Mutating a minibinder against a Solanum GRF-type domain-containing protein

Target, a GRF-type domain-containing protein from Solanum (possibly one domain of it): MTKSELNKLCMDENDSMINAEVQCKHGFLLQMQTSWSDRNPGRRFWSCPHYEATNCNFFRWRDKERVDERSRFILPKLVNRIKKLEEKYECVKMQLEQLDNSNIEQSKQEKFLWIKVKVFEIVMKIPTSIQRRRVVM

Starting minibinder: NNSDTLTLKQYLAFLESLLDDIEKDIKNQKKRLKKAKKDGDDKKAKKIESKIAQLEEIKEDVESEIAMVQEELSA

Structure prediction before any mutation:
């Protein structure tokens, strides 16, 4: 199931704003999404998906009220339970994929080395001031 | 209350999506197992059988969680 399909399943079809035409500053029509953060689990919002390409930081809560204390307590625990199930599943999937590649261990080492080379190339091209911005975050 | 009900429905949707993915993967691995047996690759076949059993255990855990959430929604 795609992320978009899951988002639609979580939407209340009776919400007066379900079909609202919310636009960012660049004119993109935004889809309503659901937060799964620790502070705002289940809270709906609109956000521009192009913030990295356009520096658009448009963000608007659909649910103006803060999430109630009971939901903030319970939902992170439920999310953690599903994460543990997903981790078990992903581990088995990786092991099954390894059966098809006799050089998987060597391929993983080559992939990690390639990633290290790419990260080094990026760091050598990125000025120190940009690296300090990442640390502050 | 209505806020708790909506939250549990969203959690149920996540669990159902995970279950669907696991079921599709089990089906695909059973096809892969049949091919390994036809090819006479007993070592590969035994490894696939072991992983299918692990997927079935995870599926049962997800199904149990879904049942628990559905019971809460009906109460």
């Amino acid at each position: 199931m795609t992320k978009s399909e899951l988002n639609k399943l979580c939407m209340d079809e009776n919400d007066s704003m379900i079909n609202a035409e919310v636009q960012c500053k660049h004119g993109f029509l935004l889809q309503m999404q659901t937060s799964w953060s620790d502070r705002n689990p289940g809270r709906r919002f609109w956000s521009c998906p192009h913030y990295e390409a356009t520096n658009c930081n448009f963000f608007r809560w659909r649910d103006k009220e803060r999430v109630d204390e009971r939901s903030r307590f319970i939902l992170p625990k439920l999310v953690n339970r599903i994460k543990k199930l997903e981790e078990k599943y992903e581990c088995v999937k990786m092991q099954l994929e390894q059966l098809d590649n006799s050089n998987i261990e060597q391929s993983k080492q080559e992939k990690f080395l390639w990633i290290k080379v790419k990260v080094f190339e990026i760091v050598m091209k990125i000025p120190t001031s940009i690296q300090r911005r990442r640390v502050v975050m | 209350n209505n806020s708790d009900t909506l939250t549990l429905k969203q959690y149920l949707a996540f669990l159902e999506s995970l279950l669907d993915d696991i079921e599709k993967d089990i089906k695909n691995q059973k096809k892969r197992l049949k091919k390994a047996k036809k090819d006479g690759d007993d070592k590969k076949a035994k490894k696939i059988e072991s992983k299918i059993a692990q997927l079935e255990e995870i599926k049962e855990d997800v199904e149990s969680e879904i049942a628990m959430v559905q019971e809460e929604l009906s109460a």

All structures and effects on binding described here are computed, and none has been tested by experiment.

1. S17T, Q29E and M68Y together are predicted to bind far worse than the parent, meaning the best design so far, here the starting one. In the parent, Q29 rests against target L96, M68 grazes target R81, and S17 has no steady partner. The candidate cannot be placed reliably on the target, so the damage cannot be traced to a contact. The parent stays.

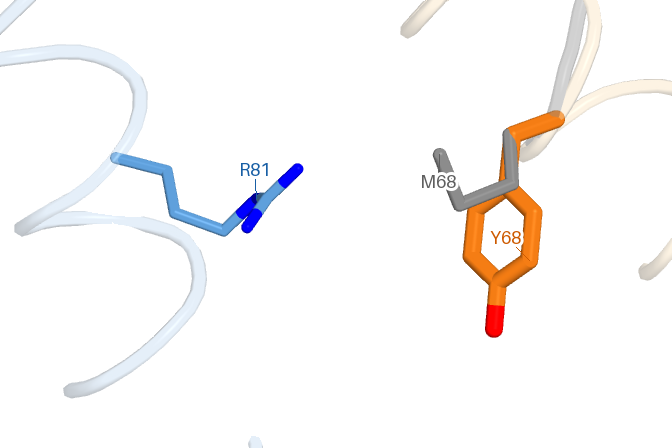
M68Y near target R81, overlaid on the parent's pose, with the old side chain gray, the new one orange and target residues blue. Dashes in these pictures mark polar contacts in a single prediction; the discussion ignores those that don't recur across predictions.

2. D4A, F14W and I58V leave predicted binding about the same. The larger W14 keeps target I82, reaches M1 and hydrogen-bonds to E86, while V58 still lies against target K88 and Y89. Alanine at 4 gives up a salt bridge to target R70 and a hydrogen bond to S71, but also removes a negative charge near D68. Gains and losses may cancel in the shifted pose, and nothing is kept.

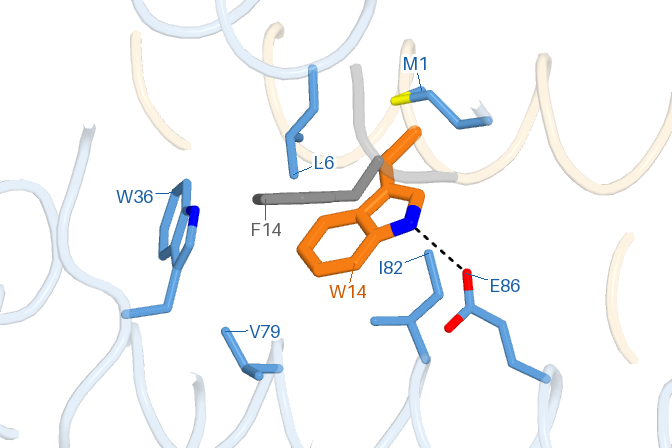
F14W with target M1, L6, W36, V79, I82 and E86.

3. S17F, R32N and L55W are strongly disfavored by the calculation, and no dependable pose emerges. Asparagine is uncharged and much shorter than R32, which pairs with target D100. Tryptophan may crowd the place where L55 meets target Y89 and V92. Both explanations are guesses, and S17F could also contribute.

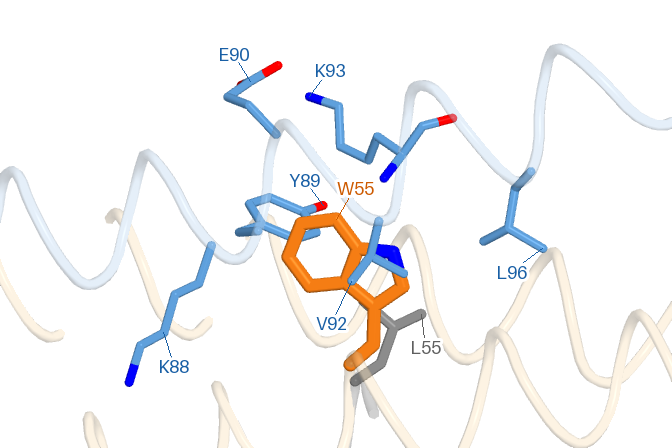
L55W overlaid on the parent's pose, with target K88, Y89, E90, V92, K93 and L96.

4. F14A, R32G and I58N are predicted to weaken binding, again leaving the pose uncertain. They remove the ring that touches target I82, the charge that pairs with target D100, and a hydrophobic side chain lying on target K88 and Y89. Glycine also tends to destabilize helices. Any of these could matter, and the parent is retained.

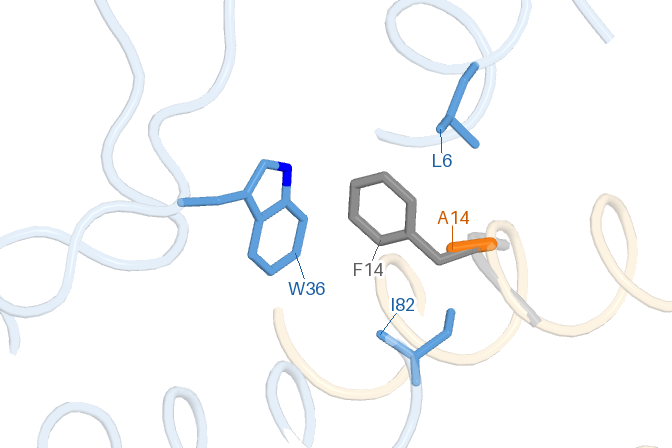
F14A overlaid on the parent's pose, with target L6, W36 and I82.

5. F14Y with K51L is predicted to bind better. Tyrosine keeps the contact with target I82, and its added hydroxyl allows a hydrogen bond to E86. Leucine loses the lysine's hydrogen bond to target Q95 but still sits among V92, Q95 and L96, a largely nonpolar patch that plausibly suits it. The pose shifts, and the credit cannot be divided. This candidate becomes the parent.

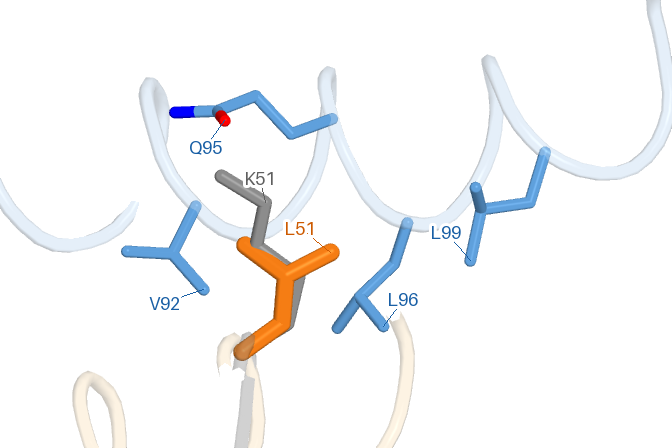
K51L with target V92, Q95, L96 and L99, the old binder overlaid on the new pose.

6. With Y11L, I22S and K47H, the binder is predicted to bind more weakly. L11 touches target L78 but, in this shifted pose, misses I82. S22 trades isoleucine's packing against target Y89 for a backbone hydrogen bond, and binder L18 leaves target L85. H47 keeps target L99. Thinner hydrophobic contact along the target helix may explain the result, and the mutations are dropped.

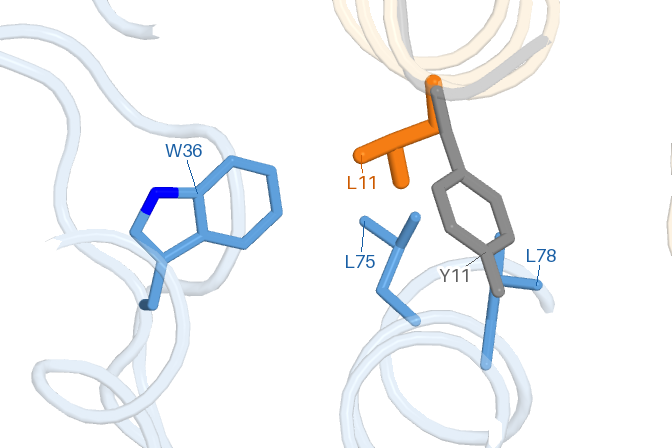
Y11L with target W36, L75 and L78, the old binder overlaid on the new pose.

7. The calculation disfavors T5R, L8P and E65L. Positions 5 and 8 have no steady target contact before or after, whereas L65 replaces a salt bridge to target R81 with packing on R81 and L85. The binder adopts a different pose altogether. Proline, which lacks a backbone NH, may disturb its first helix, although that effect is not isolated.

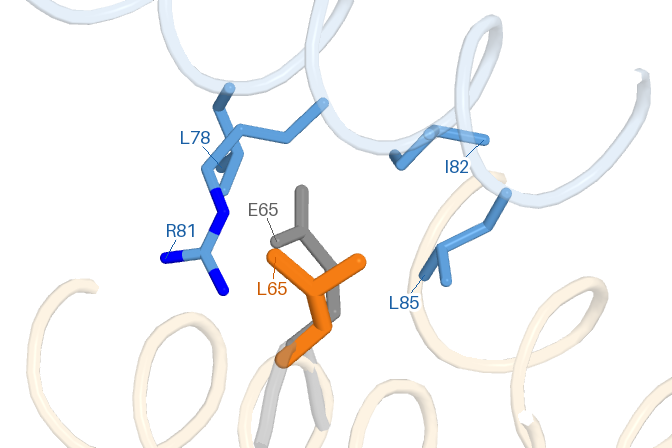
E65L with target L78, R81, I82 and L85, the old binder overlaid on the new pose.

8. Q10L and E65P are predicted to bind worse than the parent. As the pose shifts, position 10 moves from target K125 to C10, and binder Y11 picks up target W36 and L75. P65 only brushes target L78, R81 and L85, and the salt bridge is gone. A proline within the second helix is a plausible liability, so the parent's survival need not reflect on L10.

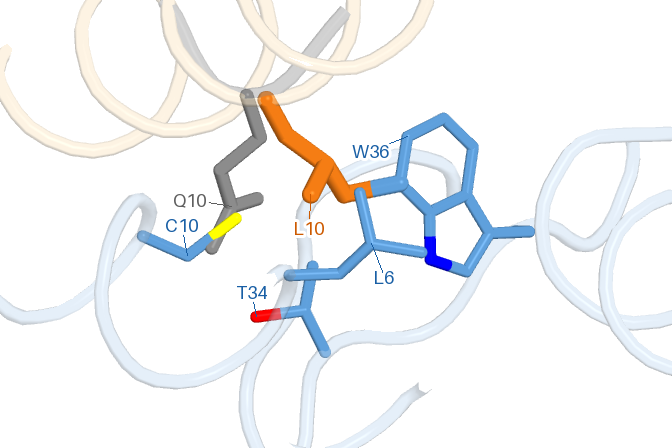
Q10L with target L6, C10, T34 and W36, the old binder overlaid on the new pose.

9. L18Y, Q29Y and I48L are predicted to weaken binding. Y18 keeps target Y89 but exchanges L85 for E86, Y29 stays on target L96, and L48 settles more firmly on target L99. Elsewhere, binder D21 and R32 lose hydrogen bonds, and D61 loses its salt bridge to target K88. The bulky rings may push the helices out of register. None is kept.

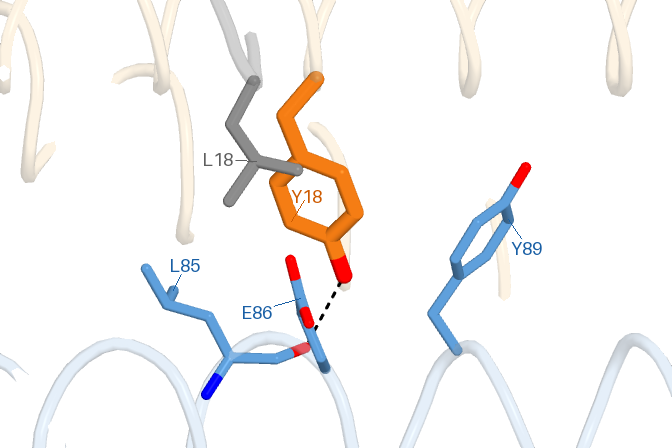
L18Y with target L85, E86 and Y89.

10. D4A, L6R and Y11L are predicted to bind much more tightly. The old leucine at 6 scarcely reached the target. Arginine hydrogen-bonds to the backbone of target C10 and G42 and pairs with D63, despite lying near the positive R44. In the shifted pose, L11 fits against target L78, V79 and I82, while A4 makes only glancing contacts. D4A and Y11L each appeared earlier without a gain, which points toward R6 or the combination. All three pass into the new parent.

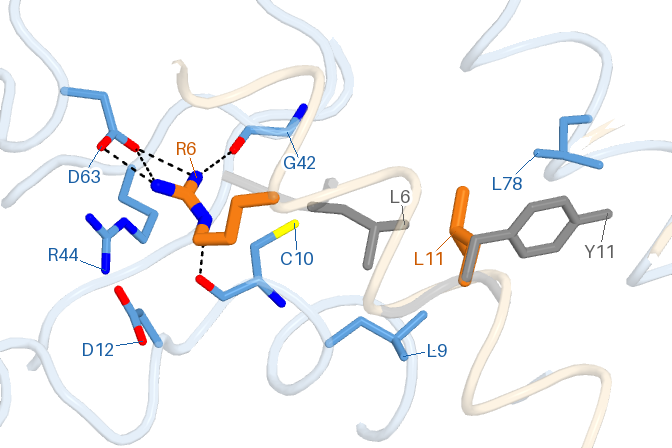
Y11L and L6R with target L9, C10, D12, G42, R44, D63 and L78, the old binder overlaid on the new pose.

11. A4K, T7W and Q10M are disfavored by the calculation. W7 spreads over target T34, S35, W36, P41, G42 and L75, so a shortage of contact there is not the obvious problem. However, K4 brings a positive charge near target R70, and M10 loses the glutamine's hydrogen bonds to the backbone of target L9, C10 and M11. These polar costs may outweigh the added packing, and the parent stands.

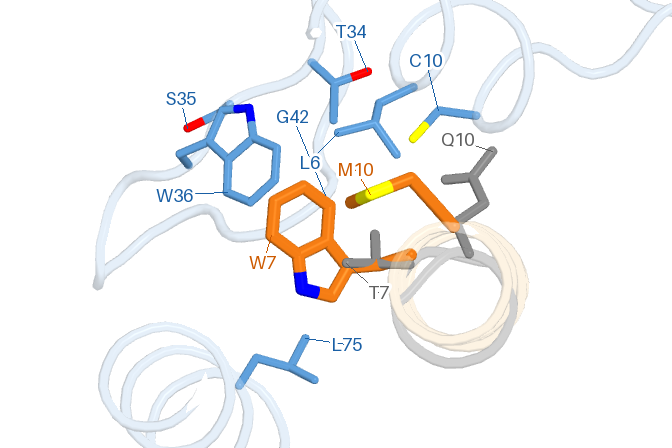
T7W and Q10M with target L6, C10, T34, S35, W36, G42 and L75.

12. R6K, T7R and L55A are predicted to strengthen binding. Threonine at 7 only packed on target W36 and L75. Arginine keeps L75, takes over the bonds to D63 and the G42 backbone from position 6, and adds a salt bridge to E13, which K6 also engages. The paired positive charges seem well matched to these acidic loops. A55 gives up most of leucine's contact with target Y89 and V92, a loss the combination tolerates. This is the new parent.

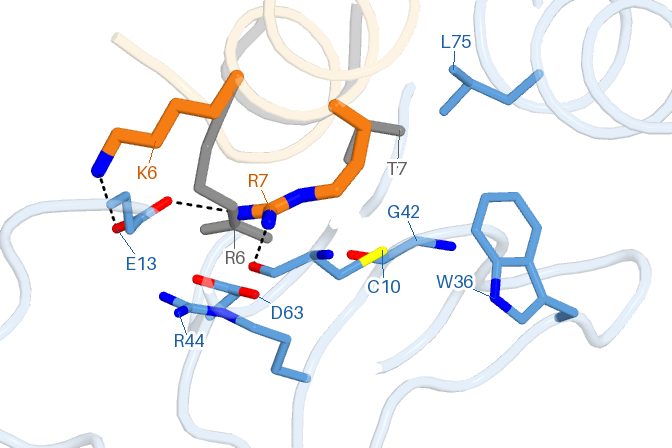
T7R and R6K with target C10, E13, W36, G42, R44, D63 and L75.

13. The pair A4V and L11F is predicted to bind more weakly. F11 retains the leucine's partners and adds target M1, W36 and L75, while V4 presses on target R70 and S71. Yet binder K6 and R7 both lose target E13, with K6 turning to D12. The extra bulk may displace this charged end of the helix, and neither mutation is adopted.

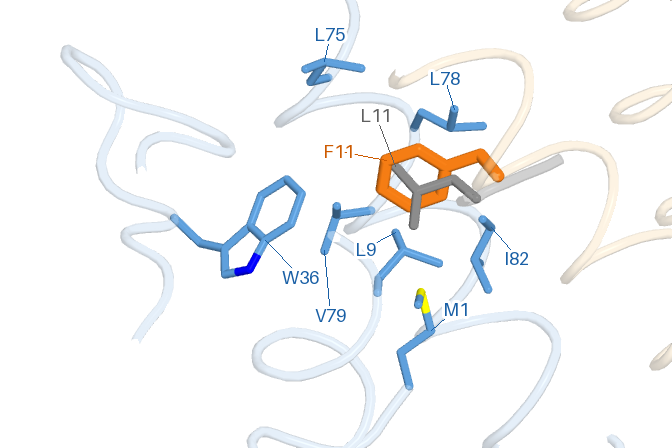
L11F with target M1, L9, W36, L75, L78, V79 and I82.

14. L11Q, I48E and E65I are predicted to bind far worse, with no trustworthy placement of the binder. Glutamine would put a polar amide among target L9, L78, V79 and I82, making it a reasonable suspect. But E48 also introduces a charge where isoleucine skimmed target L99, and I65 cannot pair electrostatically with target R81, so the cause remains open.

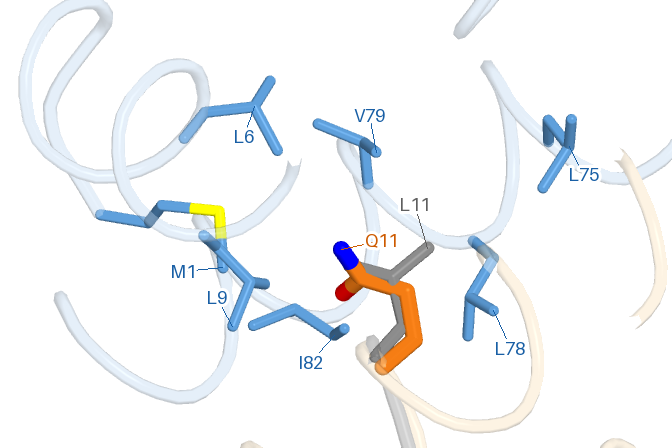
L11Q overlaid on the parent's pose, with target M1, L6, L9, L75, L78, V79 and I82.

15. The calculation disfavors N2Y, D21F and L51F. Position 2 remains marginal to the interface. F21 exchanges a backbone hydrogen bond with target Y89 for packing on Y89 and K118, and F51 swings from target Q95 toward Y89 and K93. Binder L18 loses target Y89, and Q10 loses its hydrogen bond to target C10. Crowding around Y89 is a possible reason. The parent is unchanged.

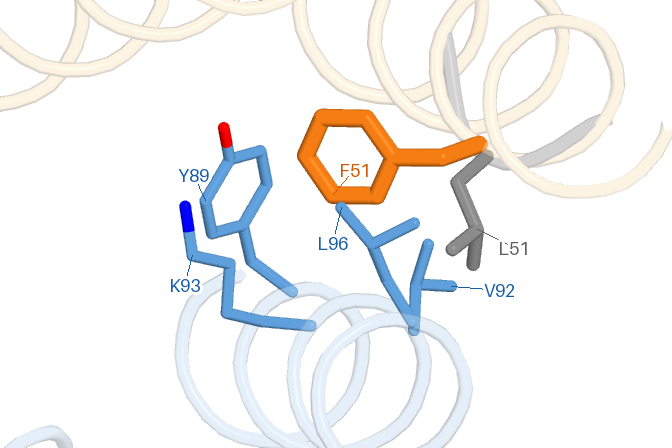
L51F with target Y89, V92, K93 and L96, the old binder overlaid on the new pose.

16. Q10I, I22N and E65D are predicted to weaken binding greatly. N22 still touches target Y89, though with a more polar side chain, and D65 preserves the salt bridge to target R81. The clearest change is at 10, where isoleucine lies on target L9 and C10 but cannot make the glutamine's hydrogen bonds to their backbone or that of D12. This may contribute, but the contacts do not fully explain so large a drop.

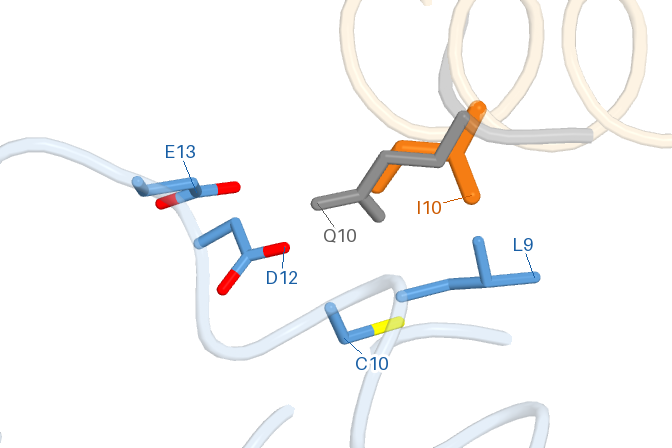
Q10I with target L9, C10, D12 and E13.

17. L8V and Y14W make little difference to predicted binding. V8 meets target L75 as leucine did. W14 trades target I82 for E5 while keeping M1, L9 and the hydrogen bond to E86. The indole NH apparently substitutes for the tyrosine hydroxyl, but with no clear gain the parent is kept.

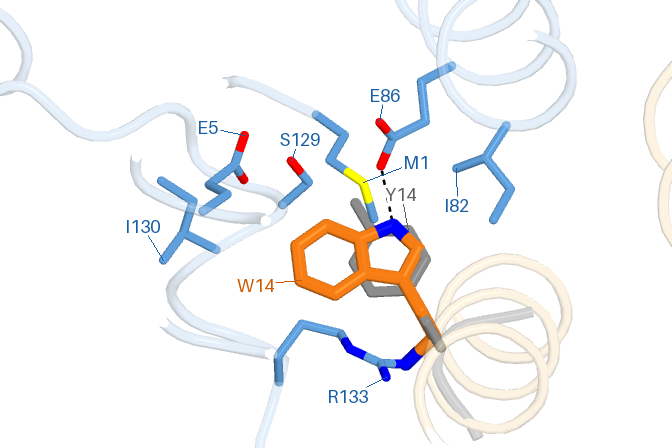
Y14W with target M1, E5, I82, E86, S129, I130 and R133.

18. With Q10H and Y14M, the binder is predicted to bind much more weakly. H10 holds only target L9, losing C10 and D12. M14 keeps target M1 and L9 but loses I82 and the hydrogen bond to E86. Binder K6 and R7 also part from target E13. Loosening neighboring anchors together probably unsettles this end of the interface, and both mutations are discarded.

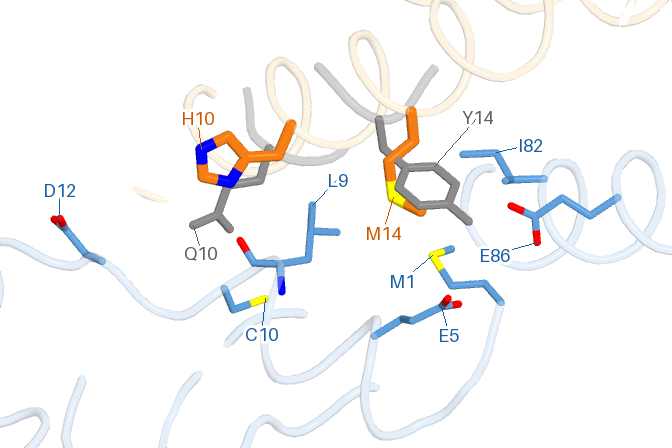
Y14M and Q10H with target M1, E5, L9, C10, D12, I82 and E86.

19. L51Q and E65Q are predicted to bind about as well as the parent. Q51 keeps target Q95 and L96 but lets go of V92. Q65 loses the salt bridge to target R81 while packing on R81 and L78. Neither leucine at 51 nor the charge at 65 therefore looks essential, although compensation between the mutations is possible. The parent stays.

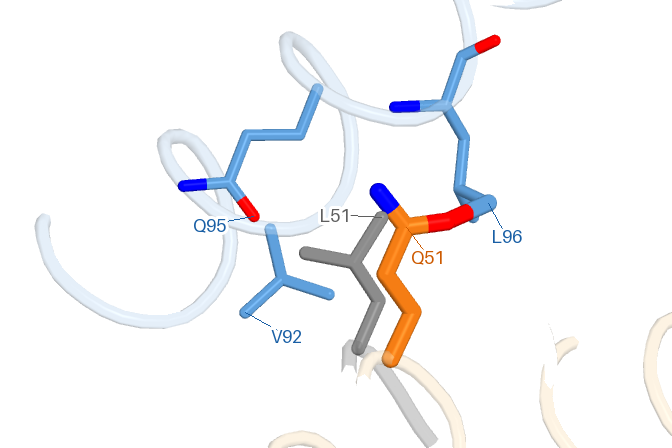
L51Q with target V92, Q95 and L96.

The best design is candidate 12, which carries D4A, L6K, T7R, Y11L, F14Y, K51L and L55A. Its interface is modeled with confidence, and it is predicted to bind far better than the starting design.

Final sequence: NNSATKRLKQLLAYLESLLDDIEKDIKNQKKRLKKAKKDGDDKKAKKIESLIAQAEEIKEDVESEIAMVQEELSA

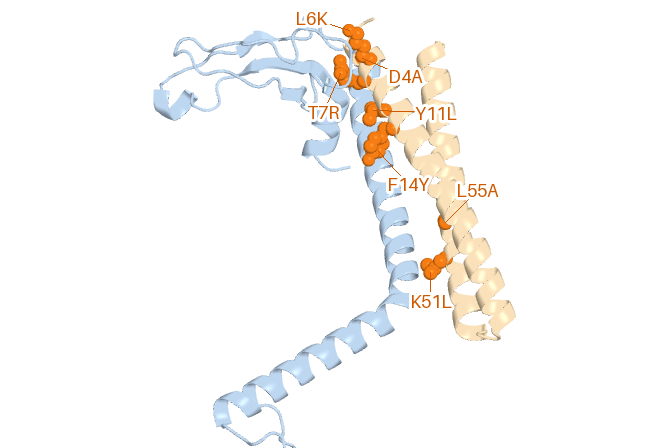
The final complex, with the target pale blue, the binder pale orange and the side chains that differ from the start shown as orange spheres.

For this target, the predictions favor a binder that lies along the long helix and also grips the loops beside its beginning. Positive side chains at binder positions 6 and 7 suit target E13 and D63, with arginine at 7 also reaching the G42 backbone. Glutamine at 10 supplies hydrogen bonds to the backbone around target C10. Position 11 is best served by a medium hydrophobic side chain, leucine, against target L9, L78, V79 and I82. Position 14 favors an aromatic ring that can hydrogen-bond to target E86, either tyrosine or tryptophan.

Farther along, the favored designs keep binder L18, I22, D25 and I58 around target Y89, and R32 opposite target D100. Positions 51 and 65 appear more forgiving, accepting glutamine together, and 55 can be small. Because mutations were tested in groups, these preferences are inferences. The calculations argue against prolines within the helices, lysine at 4 near target R70, a polar residue at 11, and extra bulk at 11 or around target Y89, especially where added contact comes at the expense of hydrogen bonds and salt bridges.